Target, an XRE family transcriptional regulator from Sphingomonas: MILIVRGATGNIAVDATAMDVRQRLGQNIRRLRRARGLAQEKFALQFGIDRTYVSGIERGARNPTVTIVQRFADALEVPIAELFAEHE

Starting antibody Fv: VH: QVQLVESGGGSVQPGRSLRLSCEASGFTFSDYDMHWVRQPPGKGLEWVSSISKKGRYIAYADSVKGRFTISRDNARNSLYLQMNSLRLEDTAFYYCAKSSRITVREILGIDYWGQGTLVTVSS VL: QSVLTQPPSASGTPGQRVTISCSGSSSNIGDDGAYWYQQLPGTAPKLLIYRSNKRASGVPDRFSGSRSGTSASLAISGLRSEDEADYYCAAPDSSVALGRVFGTGTKVTVL

Here is the predicted structure of the unmutated complex.
Amino acid sequence: MILIVRGATGNIAVDATAMDVRQRLGQNIRRLRRARGLAQEKFALQFGIDRTYVSGIERGARNPTVTIVQRFADALEVPIAELFAEHE
Amino acid sequence: QVQLVESGGGSVQPGRSLRLSCEASGFTFSDYDMHWVRQPPGKGLEWVSSISKKGRYIAYADSVKGRFTISRDNARNSLYLQMNSLRLEDTAFYYCAKSSRITVREILGIDYWGQGTLVTVSS
Amino acid sequence: QSVLTQPPSASGTPGQRVTISCSGSSSNIGDDGAYWYQQLPGTAPKLLIYRSNKRASGVPDRFSGSRSGTSASLAISGLRSEDEADYYCAAPDSSVALGRVFGTGTKVTVL
């Protein structure tokens, strides 16, 4: 049960609770941005923020504030809840 | 059932203007991105312009940029195309088209088209 | 401006399989996949395939789509006379917000 000490606990947590909320947010933003036909750079201009920050959020490497998340929802023209919808 | 009904087509001389309308019914118009796509008689489809459901994102084909203006009125379920400085090459059937609803679970392209309205530009 | 290239025509006899290619680029088919539309004579286009290989509601399973790299393909198996139409591929264009690019079109003739 070596995985339970480290790998199994981390893996089980990911499997049992779906993906990390930052990863879910990032994947959903990317899907919705791409559905709009928007390159990251043009999308970042909508925020007045550089592409690296948008890229970091899409990869799940950033933990944006609720206010920043709302700005993404507004820019993508979806309810904020859609940014956290579960992917099947 | 989804309906998209275009109107406002007709014959005009080069340099004149026309305004196309598209009346939508059978769906929540304000939930969907909308498009204009044209087809010269006997030729292929050409994307003209698109507008997002809230109107924040608007795009034009290079061939019409600066001459055509897309707009929408969500209270009236209507899509518009103002066509200024018309040229011979703008002669086409103009289709109003609807995107599918965009969600993270399901992403579809244009899923319904109107029957089109003919614009003829000739001297 | 992006262009999706299709053969101008394709033909087959009833019951045969016809395929139509669609060549694009990494900014459209390569990233977002392809959509396929059928246009019967004198009618508006109808969605057949979305996201390269998914059939729209009500589309028979003899229509199928695939993607390889920056190219897409539509296959019509068990060809029928009612399949005689123009077929267009399309894709989002990531260089323009909300942009769409259409293929040059393929006229399918049933011999």

The site spans the target's arginine-rich helix from N28 to R36, the following loop, helical K42, Q46 and F47, and an acidic stretch from D74 to H87. Numbering runs sequentially along each chain. All structures and binding changes here are computed, not measured. Each trial alters the template, the best design so far.

Problem: What follows from heavy-chain D33N/R105K with light-chain D93F/S95N?

Solution: Predicted affinity falls steeply, and no reliable pose emerges. In the template, heavy-chain D33 in CDR-H1 forms a salt bridge with target R36, and R105 hydrogen-bonds to the target's E86 backbone. The light-chain positions are peripheral. Neutralizing D33 may be costly, but the swaps cannot be separated.

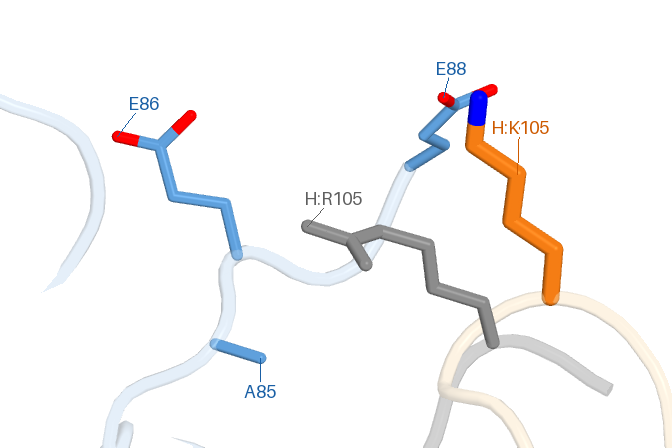
Heavy-chain R105K, overlaid on the template's pose near target A85, E86 and E88, with the old side chain gray, the new orange and target residues blue. Each close-up shows one of several predicted models, with close polar atoms joined by dashes; the text counts only contacts that most of the models share.

Problem: How does heavy-chain I102V/I107F, in CDR-H3, fare?

Solution: Predicted affinity rises, making this the template. Position 102 shifts from target A35 to R36, while 107 keeps A35 and leaves R31. A smaller residue paired with a larger one may fit this helix better.

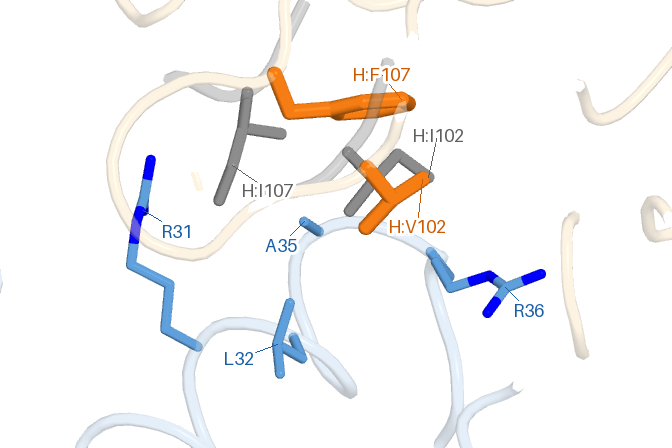
Heavy-chain I102V/I107F with target R31, L32, A35 and R36.

Problem: What about heavy-chain K54R/Y57Q with light-chain S95D/R100T?

Solution: Predicted affinity falls, and the pose is uncertain. The template's heavy-chain K54 holds target E77, Y57 rests on L38, Q46 and A75, and light-chain S95 hydrogen-bonds to K42. Polar glutamine may suit L38 poorly, though any swap could be responsible.

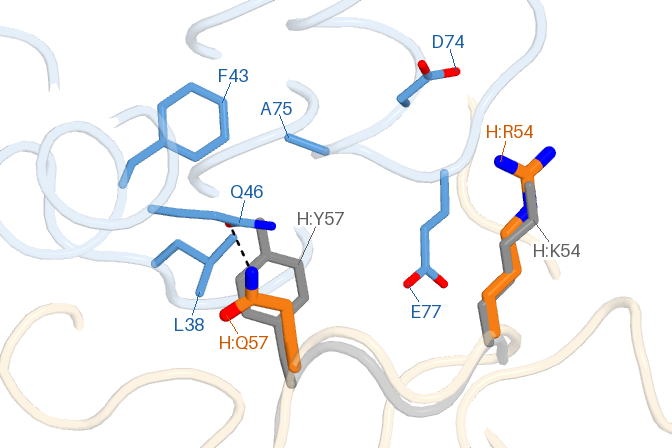
Heavy-chain K54R/Y57Q with target L38, Q46, A75 and E77.

Problem: Where does heavy-chain G55L/Y57V/R105K with light-chain D32V lead?

Solution: Predicted affinity holds about level, so the template stays. Heavy-chain V57 gives up target Q46 and A75 but keeps L38, L55 remains marginal, and K105 settles against E86. Light-chain V32 still meets target R34. The tyrosine at 57 seems replaceable.

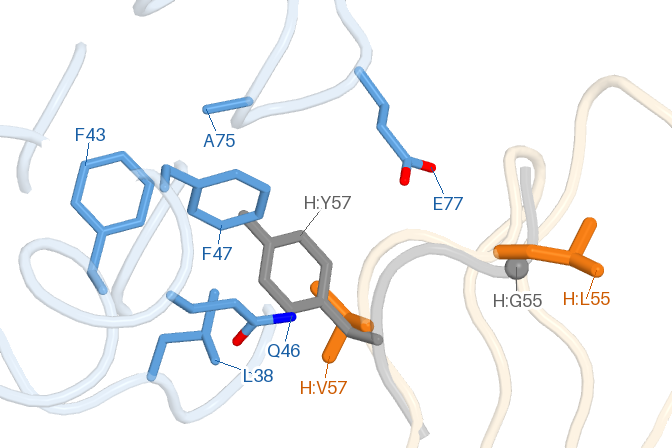
Heavy-chain G55L/Y57V with target L38, Q46, A75 and E77.

Problem: What does heavy-chain K54Y/G55D/R56K/F107L do?

Solution: It lowers predicted affinity. Positions 54 and 56 keep their backbone bonds to target E77, and L107 adds R31 and L32 to its contacts, but heavy-chain V104 loses its packing on E82. Reducing CDR-H2's positive charge beside an acidic patch may contribute.

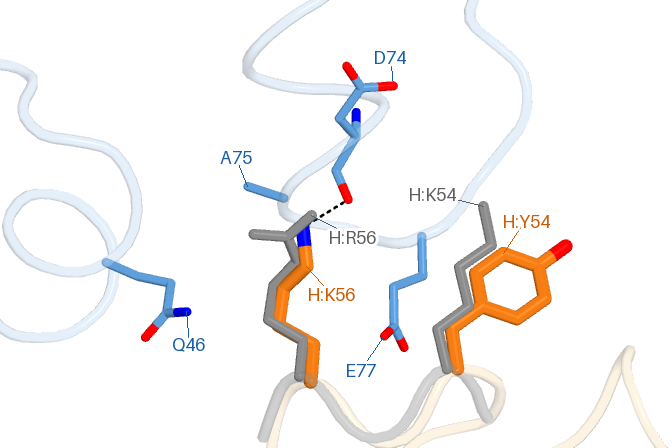
Heavy-chain K54Y/R56K with target Q46, D74, A75 and E77.

Problem: What happens with heavy-chain S52N alone, in CDR-H2?

Solution: Predicted affinity drops. Asparagine hydrogen-bonds to target E77 as serine does, but the backbones of heavy-chain K53 and K54 let go of it. The larger side chain probably disturbs the loop's fit around the glutamate.

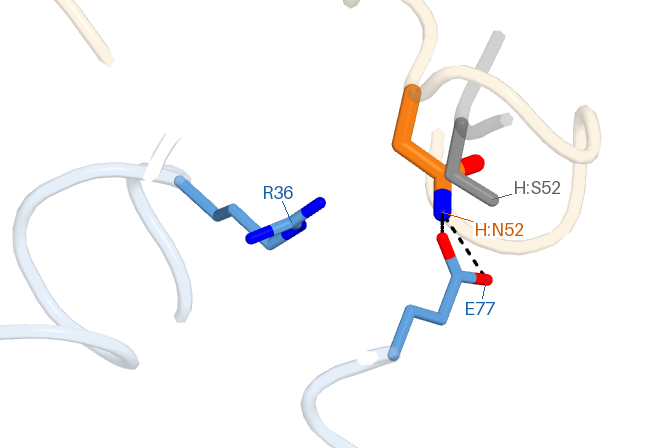
Heavy-chain S52N with target R36 and E77.

Problem: How does CDR-H3 respond to heavy-chain V102Y?

Solution: Predicted affinity rises sharply, and this becomes the template. Valine rests only on target R36. Tyrosine also reaches L32 and V78 and hydrogen-bonds to the L32 backbone. Its ring appears to fill a largely nonpolar recess, anchored by the hydroxyl.

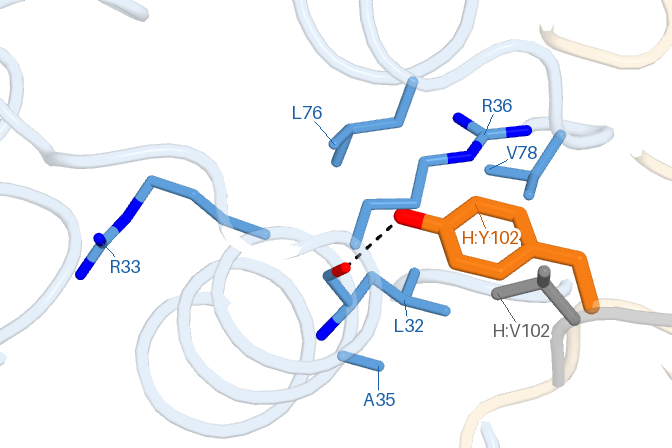
Heavy-chain V102Y with target L32, R36 and V78.

Problem: What is the effect of light-chain R100Q, in CDR-L3?

Solution: Predicted affinity falls. Arginine only grazes target A35 and glutamine makes no lasting contact, which explains little. The effect may be indirect, since heavy-chain Y57 loses its packing on target A75 and light-chain S95 its bond to K42.

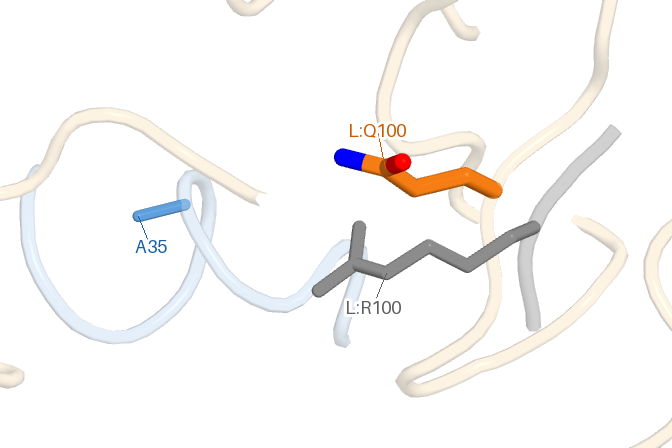
Light-chain R100Q with target A35.

Problem: What comes of heavy-chain Y57M with light-chain A97S?

Solution: Predicted affinity is essentially unchanged, and neither swap is kept. Methionine keeps target L38 and trades Q46 and A75, hydrogen bond included, for R36, F47 and E77. This looks like an even exchange. Light-chain S97 stays at the fringe.

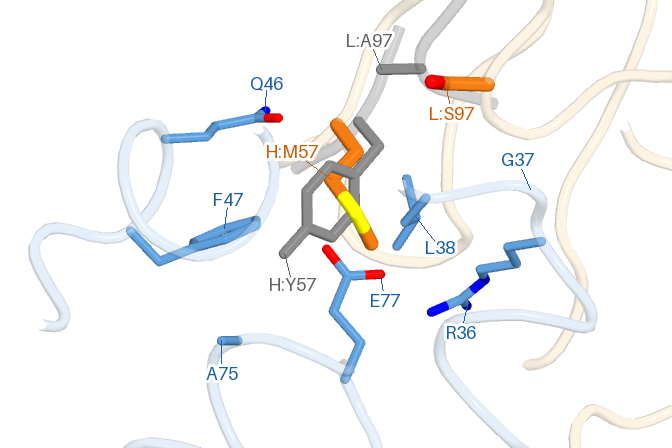
Heavy-chain Y57M and light-chain A97S with target R36, L38, Q46 and F47.

Problem: How does heavy-chain V104E with light-chain D31P/D32V/R100W compare?

Solution: Predicted affinity plunges, with no dependable pose. The template's heavy-chain V104 lies against target N28, L32, E82 and H87, where glutamate would plausibly be repelled by E82. The swaps also remove salt bridges from light-chain D31 and D32 to target R34 and R31, so the cause is unresolved.

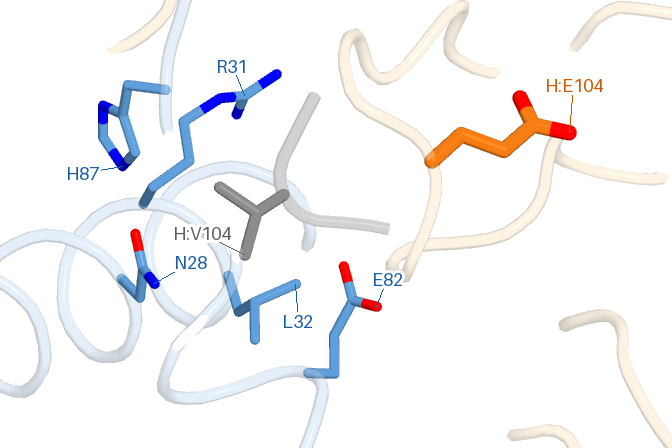
Heavy-chain V104E, overlaid on the template's pose near target N28, L32, E82 and H87.

Problem: What does heavy-chain D33Y do by itself?

Solution: Predicted affinity falls a long way, and the pose becomes unreliable. Tyrosine cannot replace the salt bridge to target R36, and its bulk may add crowding. Aspartate seems valuable here despite the like charge of nearby target E77.

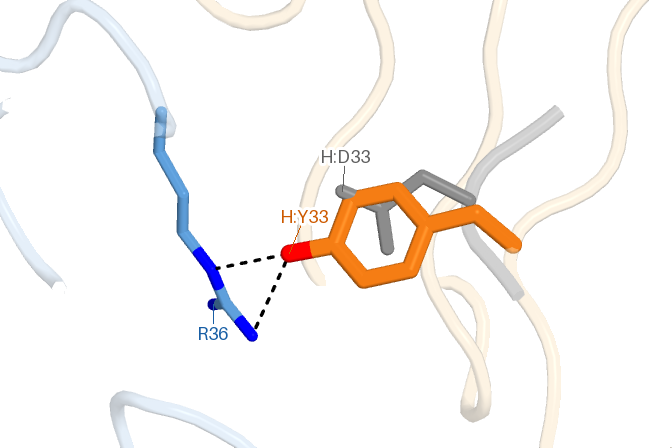
Heavy-chain D33Y with target R36.

Problem: What follows from heavy-chain K53P, in CDR-H2?

Solution: Predicted affinity declines. Lysine lies against target E77 and hydrogen-bonds to it through both backbone and side chain. Proline, lacking a backbone NH and a charged tip, only brushes it, which likely explains the loss.

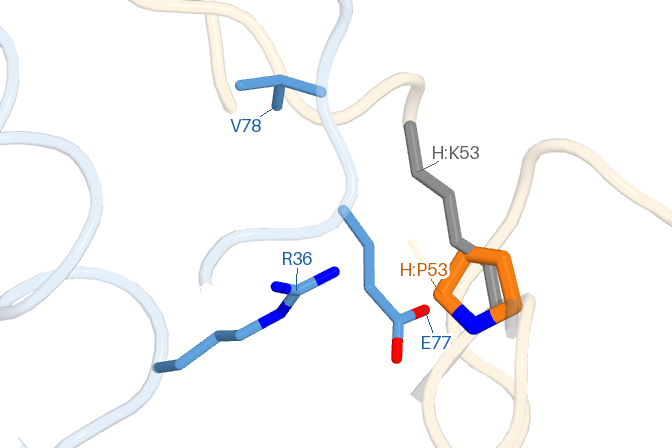
Heavy-chain K53P with target R36, E77 and V78.

Problem: What about heavy-chain Y102S?

Solution: Predicted affinity falls heavily. Serine hydrogen-bonds to target R36 but loses tyrosine's packing and its bond to the L32 backbone. A hydroxyl without the ring's reach and bulk apparently does not suffice.

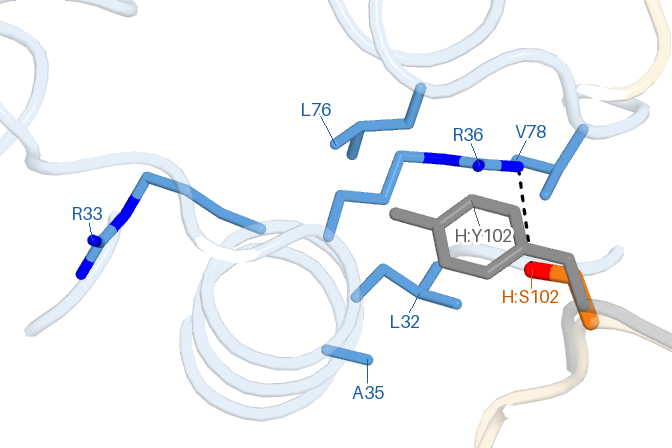
Heavy-chain Y102S with target L32, R36 and V78.

Problem: Where does heavy-chain S52G/K53Y/Y102I with light-chain S95T land?

Solution: It lands far lower in predicted affinity. Heavy-chain I102 packs only on target R36, as valine did. Hydrogen bonds to target E77 vanish from heavy-chain position 52 and the backbones of 53 and 54, and light-chain T95 leaves K42. Several losses probably add up.

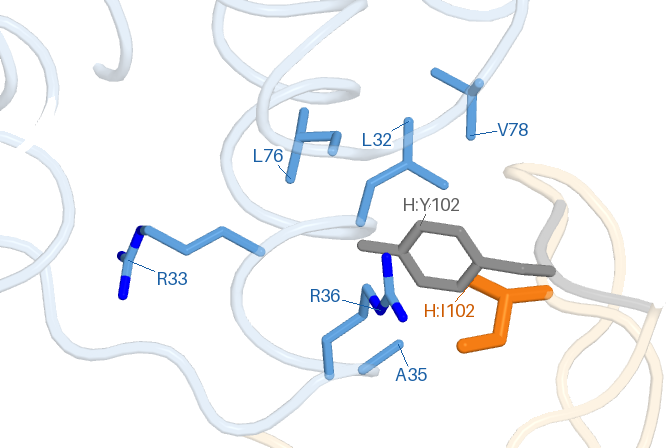
Heavy-chain Y102I with target L32, R36 and V78.

Problem: What results from heavy-chain Y57M/F107W with light-chain D32Y/A97S?

Solution: Predicted affinity rises, and all these swaps enter the template. Heavy-chain W107 stays on target A35 and adds a hydrogen bond to its backbone. Light-chain Y32 gives up the R31 salt bridge, keeps R34, and both packs on G37 and bonds to its backbone. Heavy-chain M57 meets target R36, L38 and F47, while light-chain S97 remains peripheral. That last pair made little difference earlier, so the aromatics are the likelier source, singly or together.

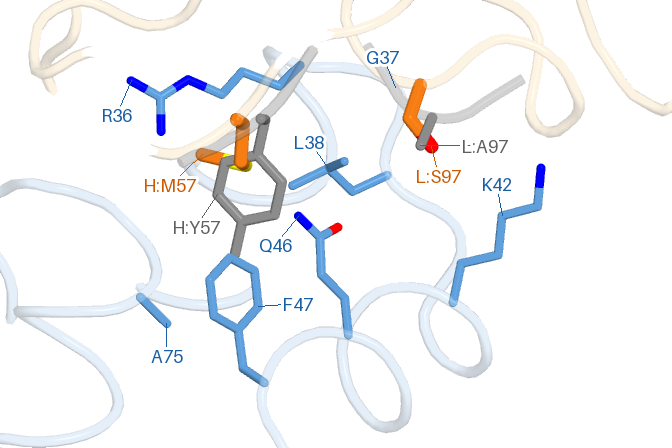
Heavy-chain Y57M and light-chain A97S with target R36, G37, L38 and F47.

Problem: What does heavy-chain M57Y/Y102L/V104G/W107S do?

Solution: Predicted affinity falls sharply. Y57 regains its bond to target A75, but L102 reaches only A35 and R36, and G104 and S107 hardly meet the target. Shrinking these CDR-H3 side chains probably strips away the core packing.

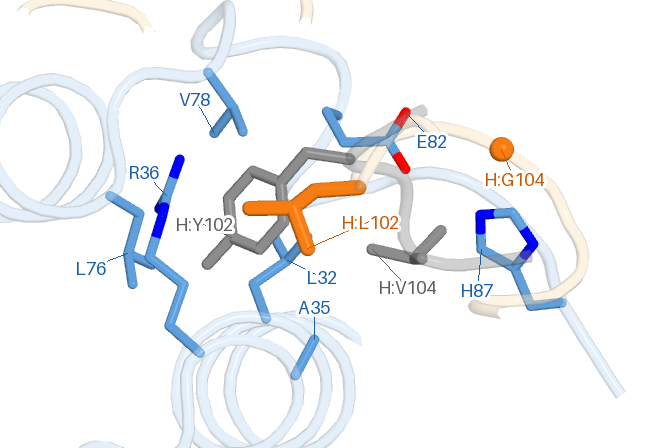
Heavy-chain Y102L/V104G with target L32, R36, V78 and E82.

The best design carries heavy-chain Y57M/I102Y/I107W and light-chain D32Y/A97S. Its modelled interface is confident, and its predicted affinity is far above the start.

Final design: VH: QVQLVESGGGSVQPGRSLRLSCEASGFTFSDYDMHWVRQPPGKGLEWVSSISKKGRMIAYADSVKGRFTISRDNARNSLYLQMNSLRLEDTAFYYCAKSSRYTVREWLGIDYWGQGTLVTVSS VL: QSVLTQPPSASGTPGQRVTISCSGSSSNIGDYGAYWYQQLPGTAPKLLIYRSNKRASGVPDRFSGSRSGTSASLAISGLRSEDEADYYCAAPDSSVSLGRVFGTGTKVTVL

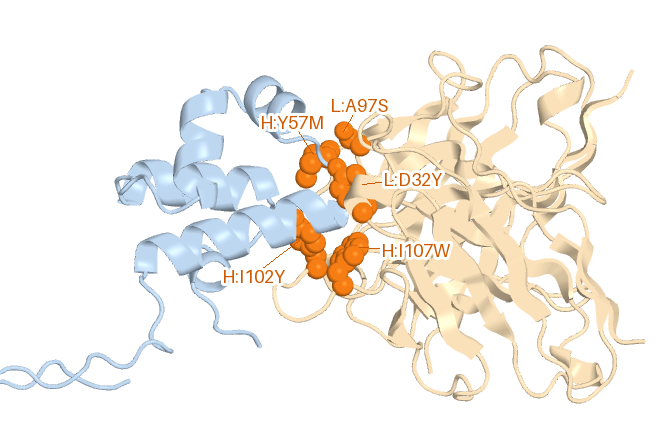
The final complex, with the target pale blue, the binder pale orange and side chains that differ from the start as orange spheres.

The predictions favor a tyrosine at heavy-chain 102, reaching among target L32, R36, L76 and V78, and an aspartate at heavy-chain 33 to pair with R36. Around target E77, they favor small heavy-chain S52 beside K53, with CDR-H2's backbone free to donate hydrogen bonds. Light-chain R100 is also preferred over glutamine, for unclear reasons.

With less certainty, they favor compact, nonpolar V104 and a hydrophobic residue at 57 in the heavy chain. Aromatics able to bond to the target's backbone at A35 and G37, here heavy-chain W107 and light-chain Y32, also appear helpful.

The swaps to avoid, by these predictions, are small or aliphatic residues at heavy-chain 102, tyrosine at 33, asparagine at 52 and proline at 53. Added acidic side chains facing target E77 or E82 are also suspect, though they were tried only alongside other swaps.